A histidine, the first of an adjacent pair in a loop, marks one edge of this site on deoxyribose-phosphate aldolase from Corynebacterium. Beside it runs a helix that exposes leucine and valine side chains among charged and polar neighbors. All complexes described here were modeled, and every binding outcome is a prediction drawn from those models, not a measurement.

Target sequence: MEEVRSQSAGQHRVLVSPHHVLAAEGAEHVIAVAGYPTGRHHSLVKAAEARLAVQSGAAEVWVAVDALLGDATSLLSELVTLREACPLPVRLGLILPEYPALPVVEYVRAAEQAGYQCLIETGSVVSDDEAPDTQLSIESL

Starting binder: QSFIDYLWELFERFAELLGSDEEKEEFEILFLELLYEFYDEYDYADPEDFIDFFFEVLDRAVEAVQ

Folding the sequences together gives this model.
């Protein structure tokens, strides 16, 4: 049985692995993860994982990326690949790595350019005083 | 038609070989497990190499369910 959590204000939401999306039936909004926790998988493998979650009923996918990736163009290319795998109206979120090789601003820009809806914090990546300047919503794992 | 859409058309064709919703669900679980287990074994420099890998994983997952 996969872990099921609700983390969004005002709505019943669950966070599941893609192959357990059907087990989360009855939730108002199913959020799946792709490439979580490490993000170190090939972009197309993560895209396949995300597409399966969407086909199984996920309304939103949160994408993990490799923290060691040091190339902003490659980051954008990967996020676009995941956007393609999850056509609108599916919402996408980018999980911010804890200790990224790229500045946080590059993650924000890539997510905005690729048409993502939110950024997901995993602890100490973004402090209160250093919240990114963005229109994207900020969520927590 | 995008490359991702093409891969998903292959997925759907394999899923249709199965006769029940229970078999399809098991296939989806096995497909993902195998995809992650074996992704390091293929050279992805060429899109055809990823297609071959994707096809192999689909084939193994269907066989294991049947």
């Amino acid at each position: 049985m996969e872990e099921v959590r609700s983390q969004s204000a005002g709505q019943h939401r669950v966070l599941v692995s893609p192959h357990h999306v059907l087990a989360a039936e009855g939730a108002e909004h199913v959020i799946a993860v792709a490439g979580y926790p490490t993000g170190r998988h090939h972009s197309l493998v993560k895209a396949a994982e995300a597409r399966l979650a969407v086909q199984s009923g996920a309304a939103e996918v949160w994408v993990a990326v490799d923290a060691l990736l040091g190339d902003a163009t490659s980051l954008l290319s990967e996020l676009v690949t995941l956007r393609e795998a999850c056509p609108l109206p599916v919402r996408l979120g980018l999980i911010l790595p804890e200790y990224p090789a790229l500045p946080v601003v590059e993650y924000v820009r890539a997510a905005e350019q690729a048409g993502y809806q939110c950024l997901i914090e995993t602890g100490s990546v973004v402090s209160d005083d250093e919240a990114p300047d963005t229109q994207l919503s900020i969520e927590s794992l | 038609q995008s490359f991702i859409d093409y891969l998903w058309e292959l997925f759907e064709r394999f899923a249709e070989l199965l006769g029940s919703d229970e078999e399809k669900e098991e296939f989806e679980i096995l497909f993902l497990e195998l995809l992650y287990e074996f992704y390091d074994e293929y050279d992805y420099a060429d899109p055809e190499d990823f297609i071959d890998f994707f096809f192999e994983v689909l084939d193994r997952a269907v066989e294991a369910v049947q």

The starting binder had three helices. Trp8 and Phe11 on the first, with Glu28 and Leu32 on the second, gathered around the target's Leu52. Binder Leu35, Tyr36, Tyr39 and Phe50 surrounded the target's Val45, while binder Asp5 formed a salt bridge with target Arg51. Each trial edited the incumbent, the best binder up to that point, and was compared with it.

Trial 1, Phe50Tyr, was predicted to destabilize the complex severely. On the binder's third helix, Phe50 had rested against target Leu44 and Val45. The added hydroxyl may have been costly beside these nonpolar side chains, but the variant had no reliable placement in which to check this.

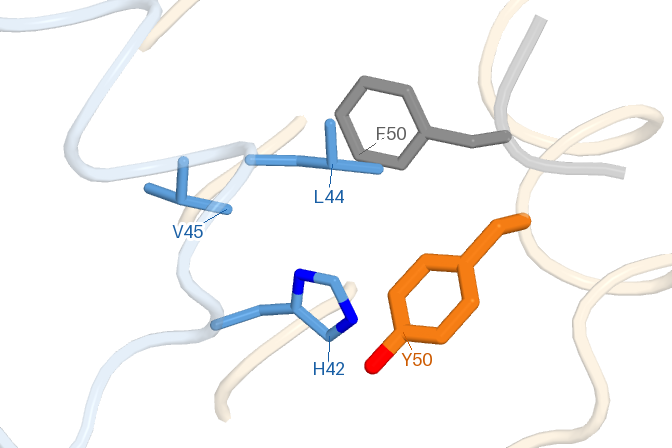
Phe50Tyr beside target His42, Leu44 and Val45, with the old side chain in gray, the new one in orange and target residues in blue. Only one of the repeated predictions is pictured each time, with dashes for its possible hydrogen bonds; the text counts only contacts that most of the models share.

Trial 2 combined Trp8Gln and Glu28Arg, and a large destabilization was predicted. Binder Trp8 had covered target Arg51, Leu52 and Gln55, while Glu28 met Leu52 from the second helix. The variant's position was uncertain. Losing the broad aromatic surface was a plausible cause, though the charge reversal could also have contributed.

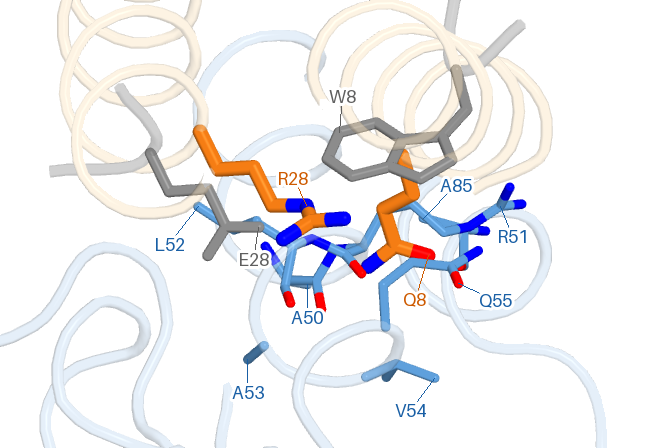
Trp8Gln and Glu28Arg, laid onto the earlier design's pose, near target Arg51, Leu52 and Gln55.

Phe11Leu and Tyr39Asp, in trial 3, were predicted to leave the complex much less stable. Binder Phe11 had touched target Leu52, and Tyr39, on the second helix, had lain against His41 and Val45 with a hydrogen bond to the histidine. Both replacements were smaller and one brought a charge. With no dependable model of the new contacts, neither could be singled out.

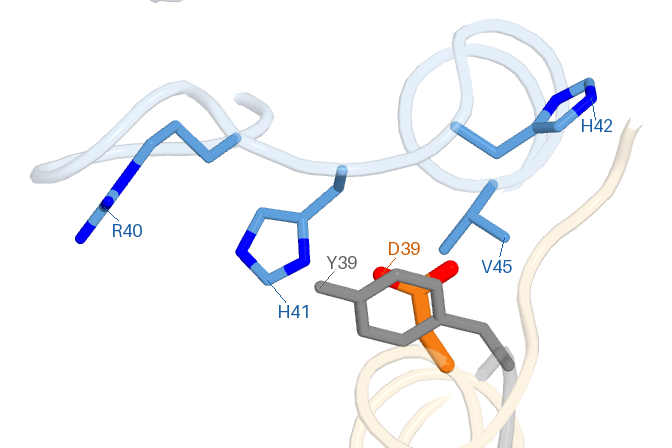
Tyr39Asp near target Arg40, His41, His42 and Val45.

Trial 4 paired Ile29Val with Phe50Trp, which was predicted to destabilize the complex. Ile29, on the binder's second helix, had only grazed target His19, so suspicion fell more on the enlarged ring at 50. Tryptophan may have fitted poorly against target Leu44 and Val45, although the variant could not be placed with confidence.

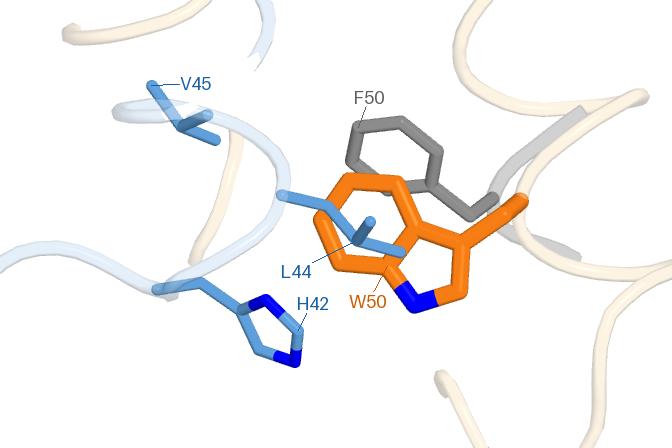
Phe50Trp beside target His42, Leu44 and Val45.

For Tyr44Arg with Phe50Lys, trial 5 predicted a steep loss of stability. Tyr44, in a binder loop, had leaned on target His42. The edits exchanged two rings for flexible, positively charged chains, one facing the greasy Leu44 and Val45 patch of the target. That mismatch was a likely liability, and no trustworthy binding arrangement emerged. The starting binder remained the incumbent.

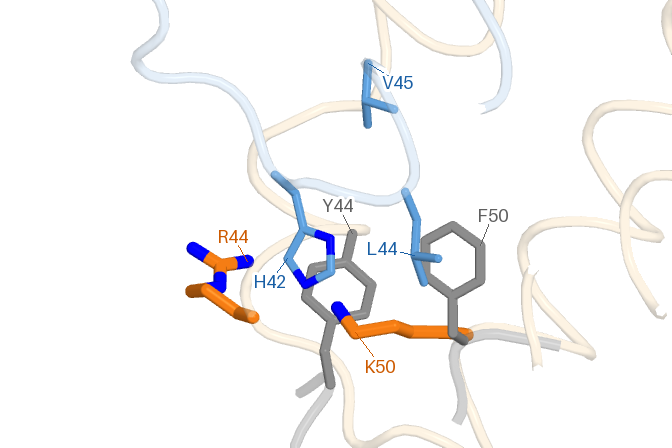
Phe50Lys and Tyr44Arg near target His42, Leu44 and Val45.

Trial 6, Tyr39Ser, was predicted to stabilize the complex. The serine gave up the tyrosine's hydrogen bond and packing with target His41 and only brushed Val45. Lost contacts did not explain the gain; perhaps the bulky ring had been awkward beside the histidine loop. This variant became the incumbent.

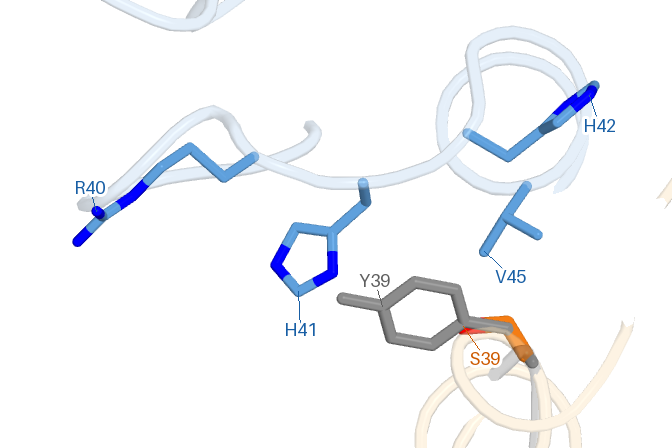
Tyr39Ser near target Arg40, His41, His42 and Val45.

In trial 7, Phe3Ser and Phe11Ile were predicted to destabilize the complex greatly. Both sat on the binder's first helix, where Phe3 had packed against target Leu44 and Phe11 by now made only glancing contact with Leu52. The variant found no convincing position. Serine would offer the leucine little cover, while a branched isoleucine might have disturbed the binder's own packing.

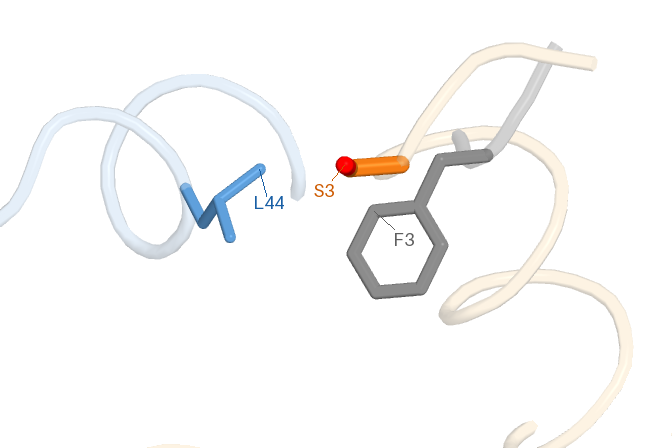
Phe3Ser beside target Leu44.

Trial 8 brought Glu12Val together with Phe50Tyr, and the prediction was a less stable complex. On the first helix, the valine lost the glutamate's faint contact with target Gln55. Tyr50 kept target Leu44 and gained packing and a hydrogen bond with His42, but left Val45. Together with trial 1, this suggested that a new polar contact did not make up for phenylalanine's nonpolar fit.

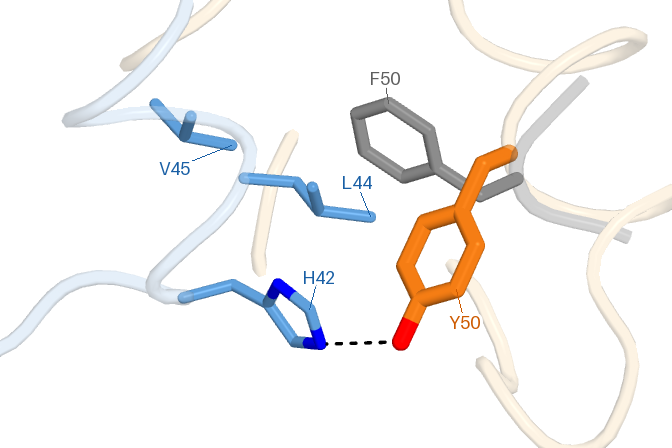
Phe50Tyr near target His42, Leu44 and Val45.

Glu12Ser and Tyr44Gln followed in trial 9 and were predicted to destabilize the complex sharply. Binder Glu12 had scarcely reached target Gln55, whereas Tyr44 had rested on His42. Removing that ring seemed the likelier cause, but the edits were not separated and the variant's placement was unreliable.

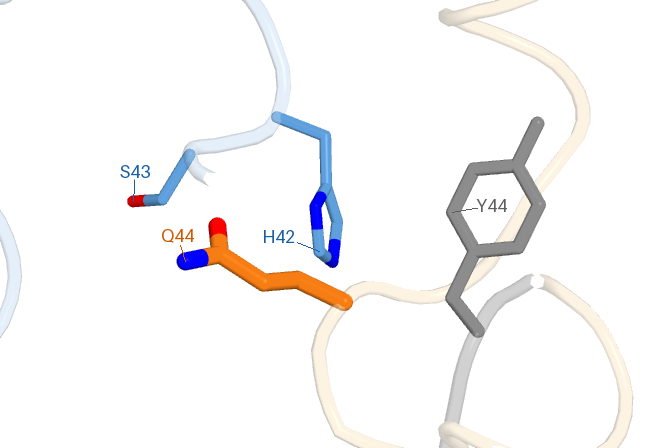
Tyr44Gln, laid onto the earlier design's pose, near target His42 and Ser43.

Trial 10 introduced Glu28Gln and Ser39Glu, which were predicted to stabilize the complex substantially. Where the serine had skimmed target Val45, Glu39 packed against His41 and formed hydrogen bonds to it and to the backbone of His42. A carboxylate on a long, slim side chain is well suited to reaching such donors. Gln28 touched target Leu52 more lightly than the glutamate had.

Elsewhere, binder Ile4 gained contact with target Thr81 and Glu84, and binder Phe31 with Leu52, while binder Leu35 left Val45. The bonds to the loop offered the most direct explanation, although this trial could not divide the credit. Both edits were carried forward.

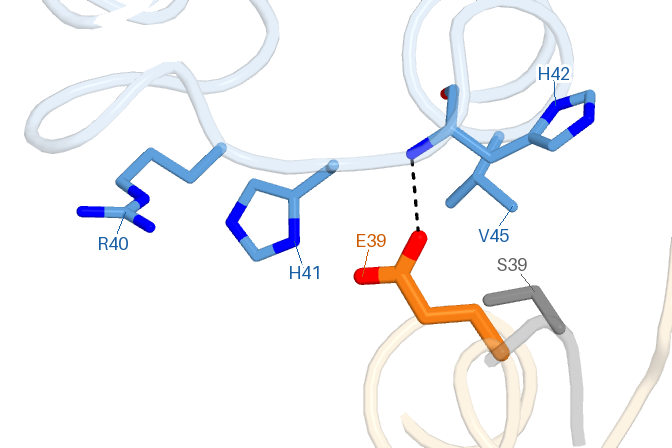
Ser39Glu near target Arg40, His41, His42 and Val45.

A major destabilization was predicted for Tyr36Glu with Tyr44Phe in trial 11. From the second helix, binder Tyr36 had spanned target His41, Val45 and Glu49 and hydrogen-bonded to Glu49. Glutamate removed that ring and would have set one acid near another, probably a greater disturbance than deleting the hydroxyl of Tyr44 beside target His42. The new contacts could not be established.

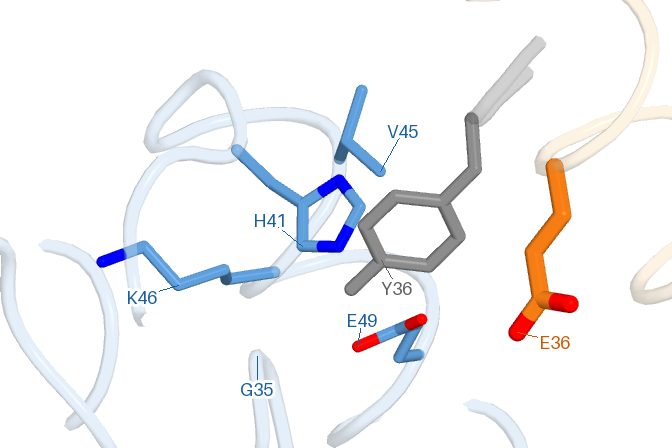
Tyr36Glu near target His41, Val45, Lys46 and Glu49.

Trial 12, Glu39Gln with Val65Ala, was predicted to make the complex far less stable. Val65, at the end of the binder's third helix, had no consistent contact with the target. Glutamine kept the length of Glu39 but lacked its charge, which may have weakened the bonds to target His41 and His42. The variant's position was uncertain, and an effect of Ala65 on the fold could not be excluded.

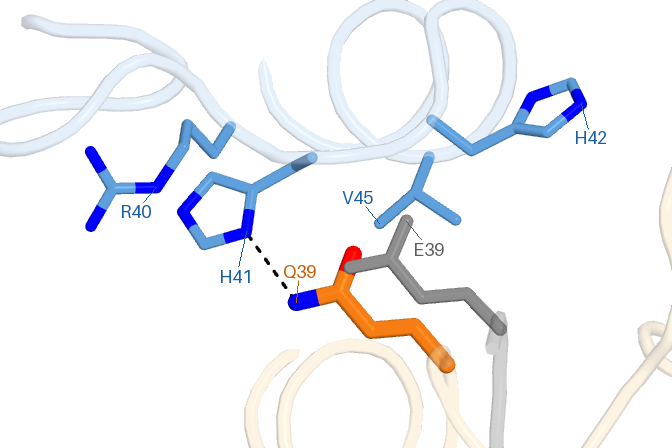
Glu39Gln near target Arg40, His41, His42 and Val45.

Glu39Ala, alone in trial 13, was predicted to destabilize the complex heavily. The alanine touched target Val45 but lost the packing on His41 and the hydrogen bonds to the loop. Binder Leu32 and Leu35 picked up contacts with target His19 and Val45, respectively, without making up the difference. This single edit showed the incumbent's dependence on Glu39, most likely through its hold on the loop.

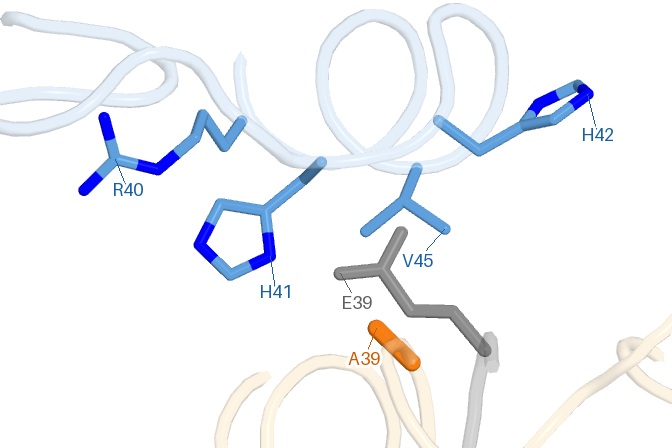
Glu39Ala near target Arg40, His41, His42 and Val45.

Trial 14 made Phe3Ala and Ile29Ala, with a large predicted drop in the stability of the complex. Ala3 lost the contact with target Leu44, and position 29 had no lasting target contact before or after. The binder shifted, pulling its Ile4 off target Glu84 and Ala85 and breaking the salt bridge from its Asp5 to Arg51. Phe3 may have helped seat the first helix, though Ile29 could have mattered within the fold.

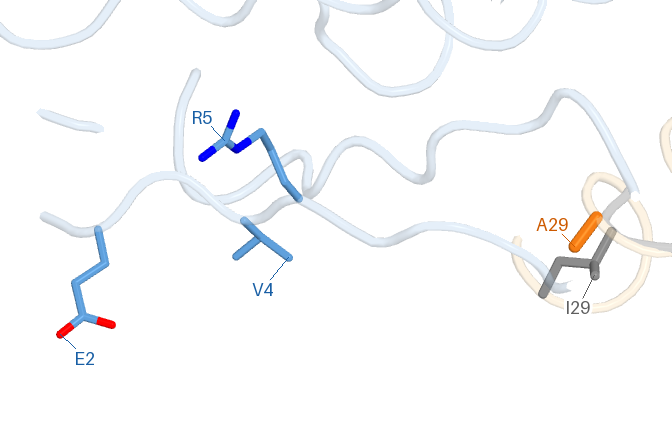
Ile29Ala, with target Glu2, Val4 and Arg5 drawn.

Trp8Phe and Glu16Ala, both on the first helix, were predicted in trial 15 to stabilize the complex. Phe8 kept target Arg51 and Leu52 and reached Ala48, giving up the packing and hydrogen bond that tryptophan had made with Gln55 in the incumbent. Binder Ile4 traded target Thr81 for Ala47, and binder Glu39 added contact with Val45. The smaller ring may have let the helix sit closer. Position 16 stayed clear of the target, but alanine favors helices and could have helped indirectly. Both edits entered the incumbent.

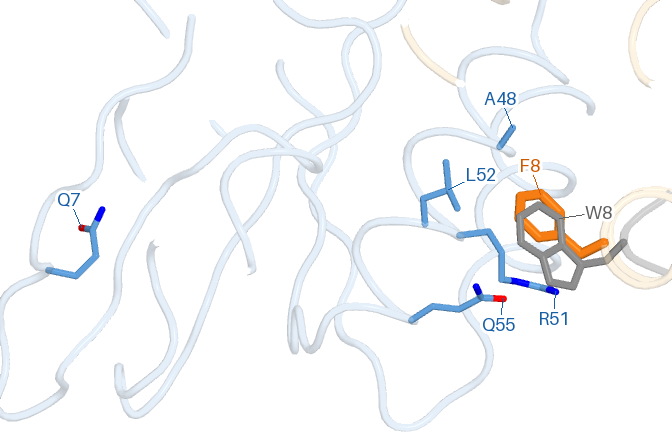
Trp8Phe near target Ala48, Arg51, Leu52 and Gln55.

In trial 16, Leu32Trp and Leu35Arg were predicted to destabilize the complex markedly. On the binder's second helix, Leu32 had packed against target Glu49 and Leu52, and Leu35 had lightly touched Val45 and Ala48. No credible placement was found for the variant. A bulky ring and a charge may both have been hard to accommodate in the middle of the interface.

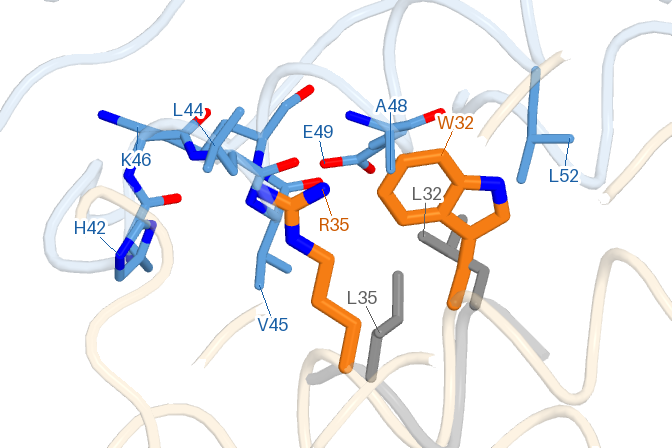
Leu32Trp and Leu35Arg, laid onto the earlier design's pose, near target Val45, Ala48, Glu49 and Leu52.

Trial 17, Tyr36Phe, was predicted to leave the stability of the complex essentially unchanged. Phenylalanine kept the packing against target His41, Val45 and Glu49 and lost only the hydrogen bond to Glu49. The ring therefore appeared to matter more than its hydroxyl. The incumbent kept its tyrosine.

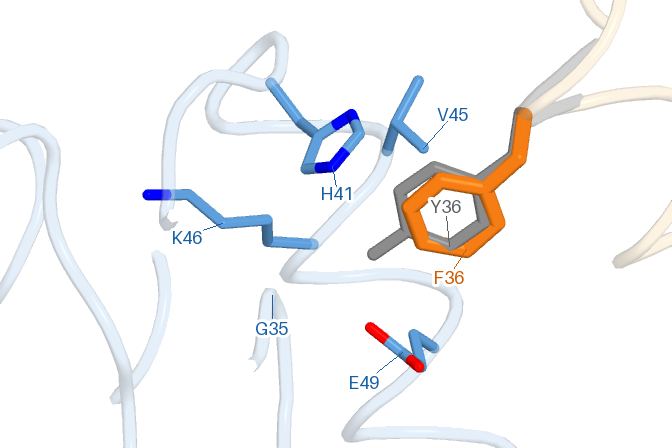
Tyr36Phe near target His41, Val45, Lys46 and Glu49.

The best design overall was that of trial 15, which differed from the start by Trp8Phe, Glu16Ala, Glu28Gln and Tyr39Glu. It was predicted to form a far more stable complex, with a confidently modeled interface. In that model, binder Gln28 also hydrogen-bonded to target Ser56, and binder Glu12 to target Gln55.

Final binder: QSFIDYLFELFERFAALLGSDEEKEEFQILFLELLYEFEDEYDYADPEDFIDFFFEVLDRAVEAVQ

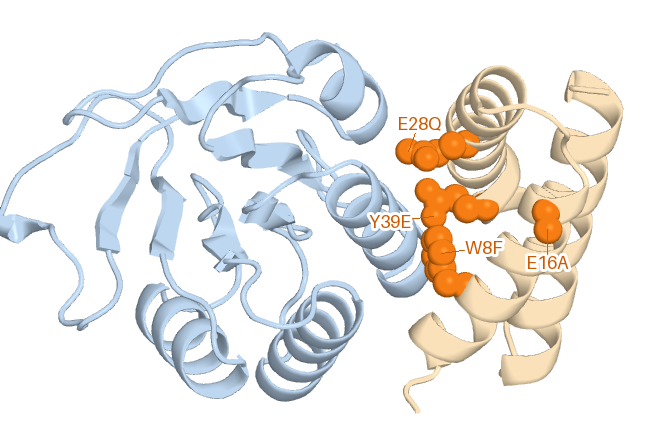
The whole final complex, with the target in pale blue, the binder in pale orange and the side chains that differ from the start as orange spheres.

The predictions favored a polar anchor at the target's histidine loop next to a broad nonpolar face. The clearest preference was for glutamate at binder position 39, reaching target His41 and the backbone of His42. Alanine was a poor substitute, and glutamine and aspartate each fared badly alongside a second edit. Against target Leu44 and Val45, the models preferred phenylalanine at binder position 50, with no added hydroxyl, bulk or charge. Position 36 accepted either tyrosine or phenylalanine over target His41, Val45 and Glu49.

With less certainty, because the evidence came from paired edits, the predictions favored keeping binder Phe3 on target Leu44 and binder Tyr44 on His42, and surrounding target Leu52 with Phe8, Phe11 and Leu32. They argued against stripping rings from these patches, crowding the interface at binder positions 32 and 35, or facing target Glu49 with an acid. An extra hydrogen bond was no assurance of a predicted gain, and the strongest designs combined the bonds to the histidine loop with well-kept nonpolar packing.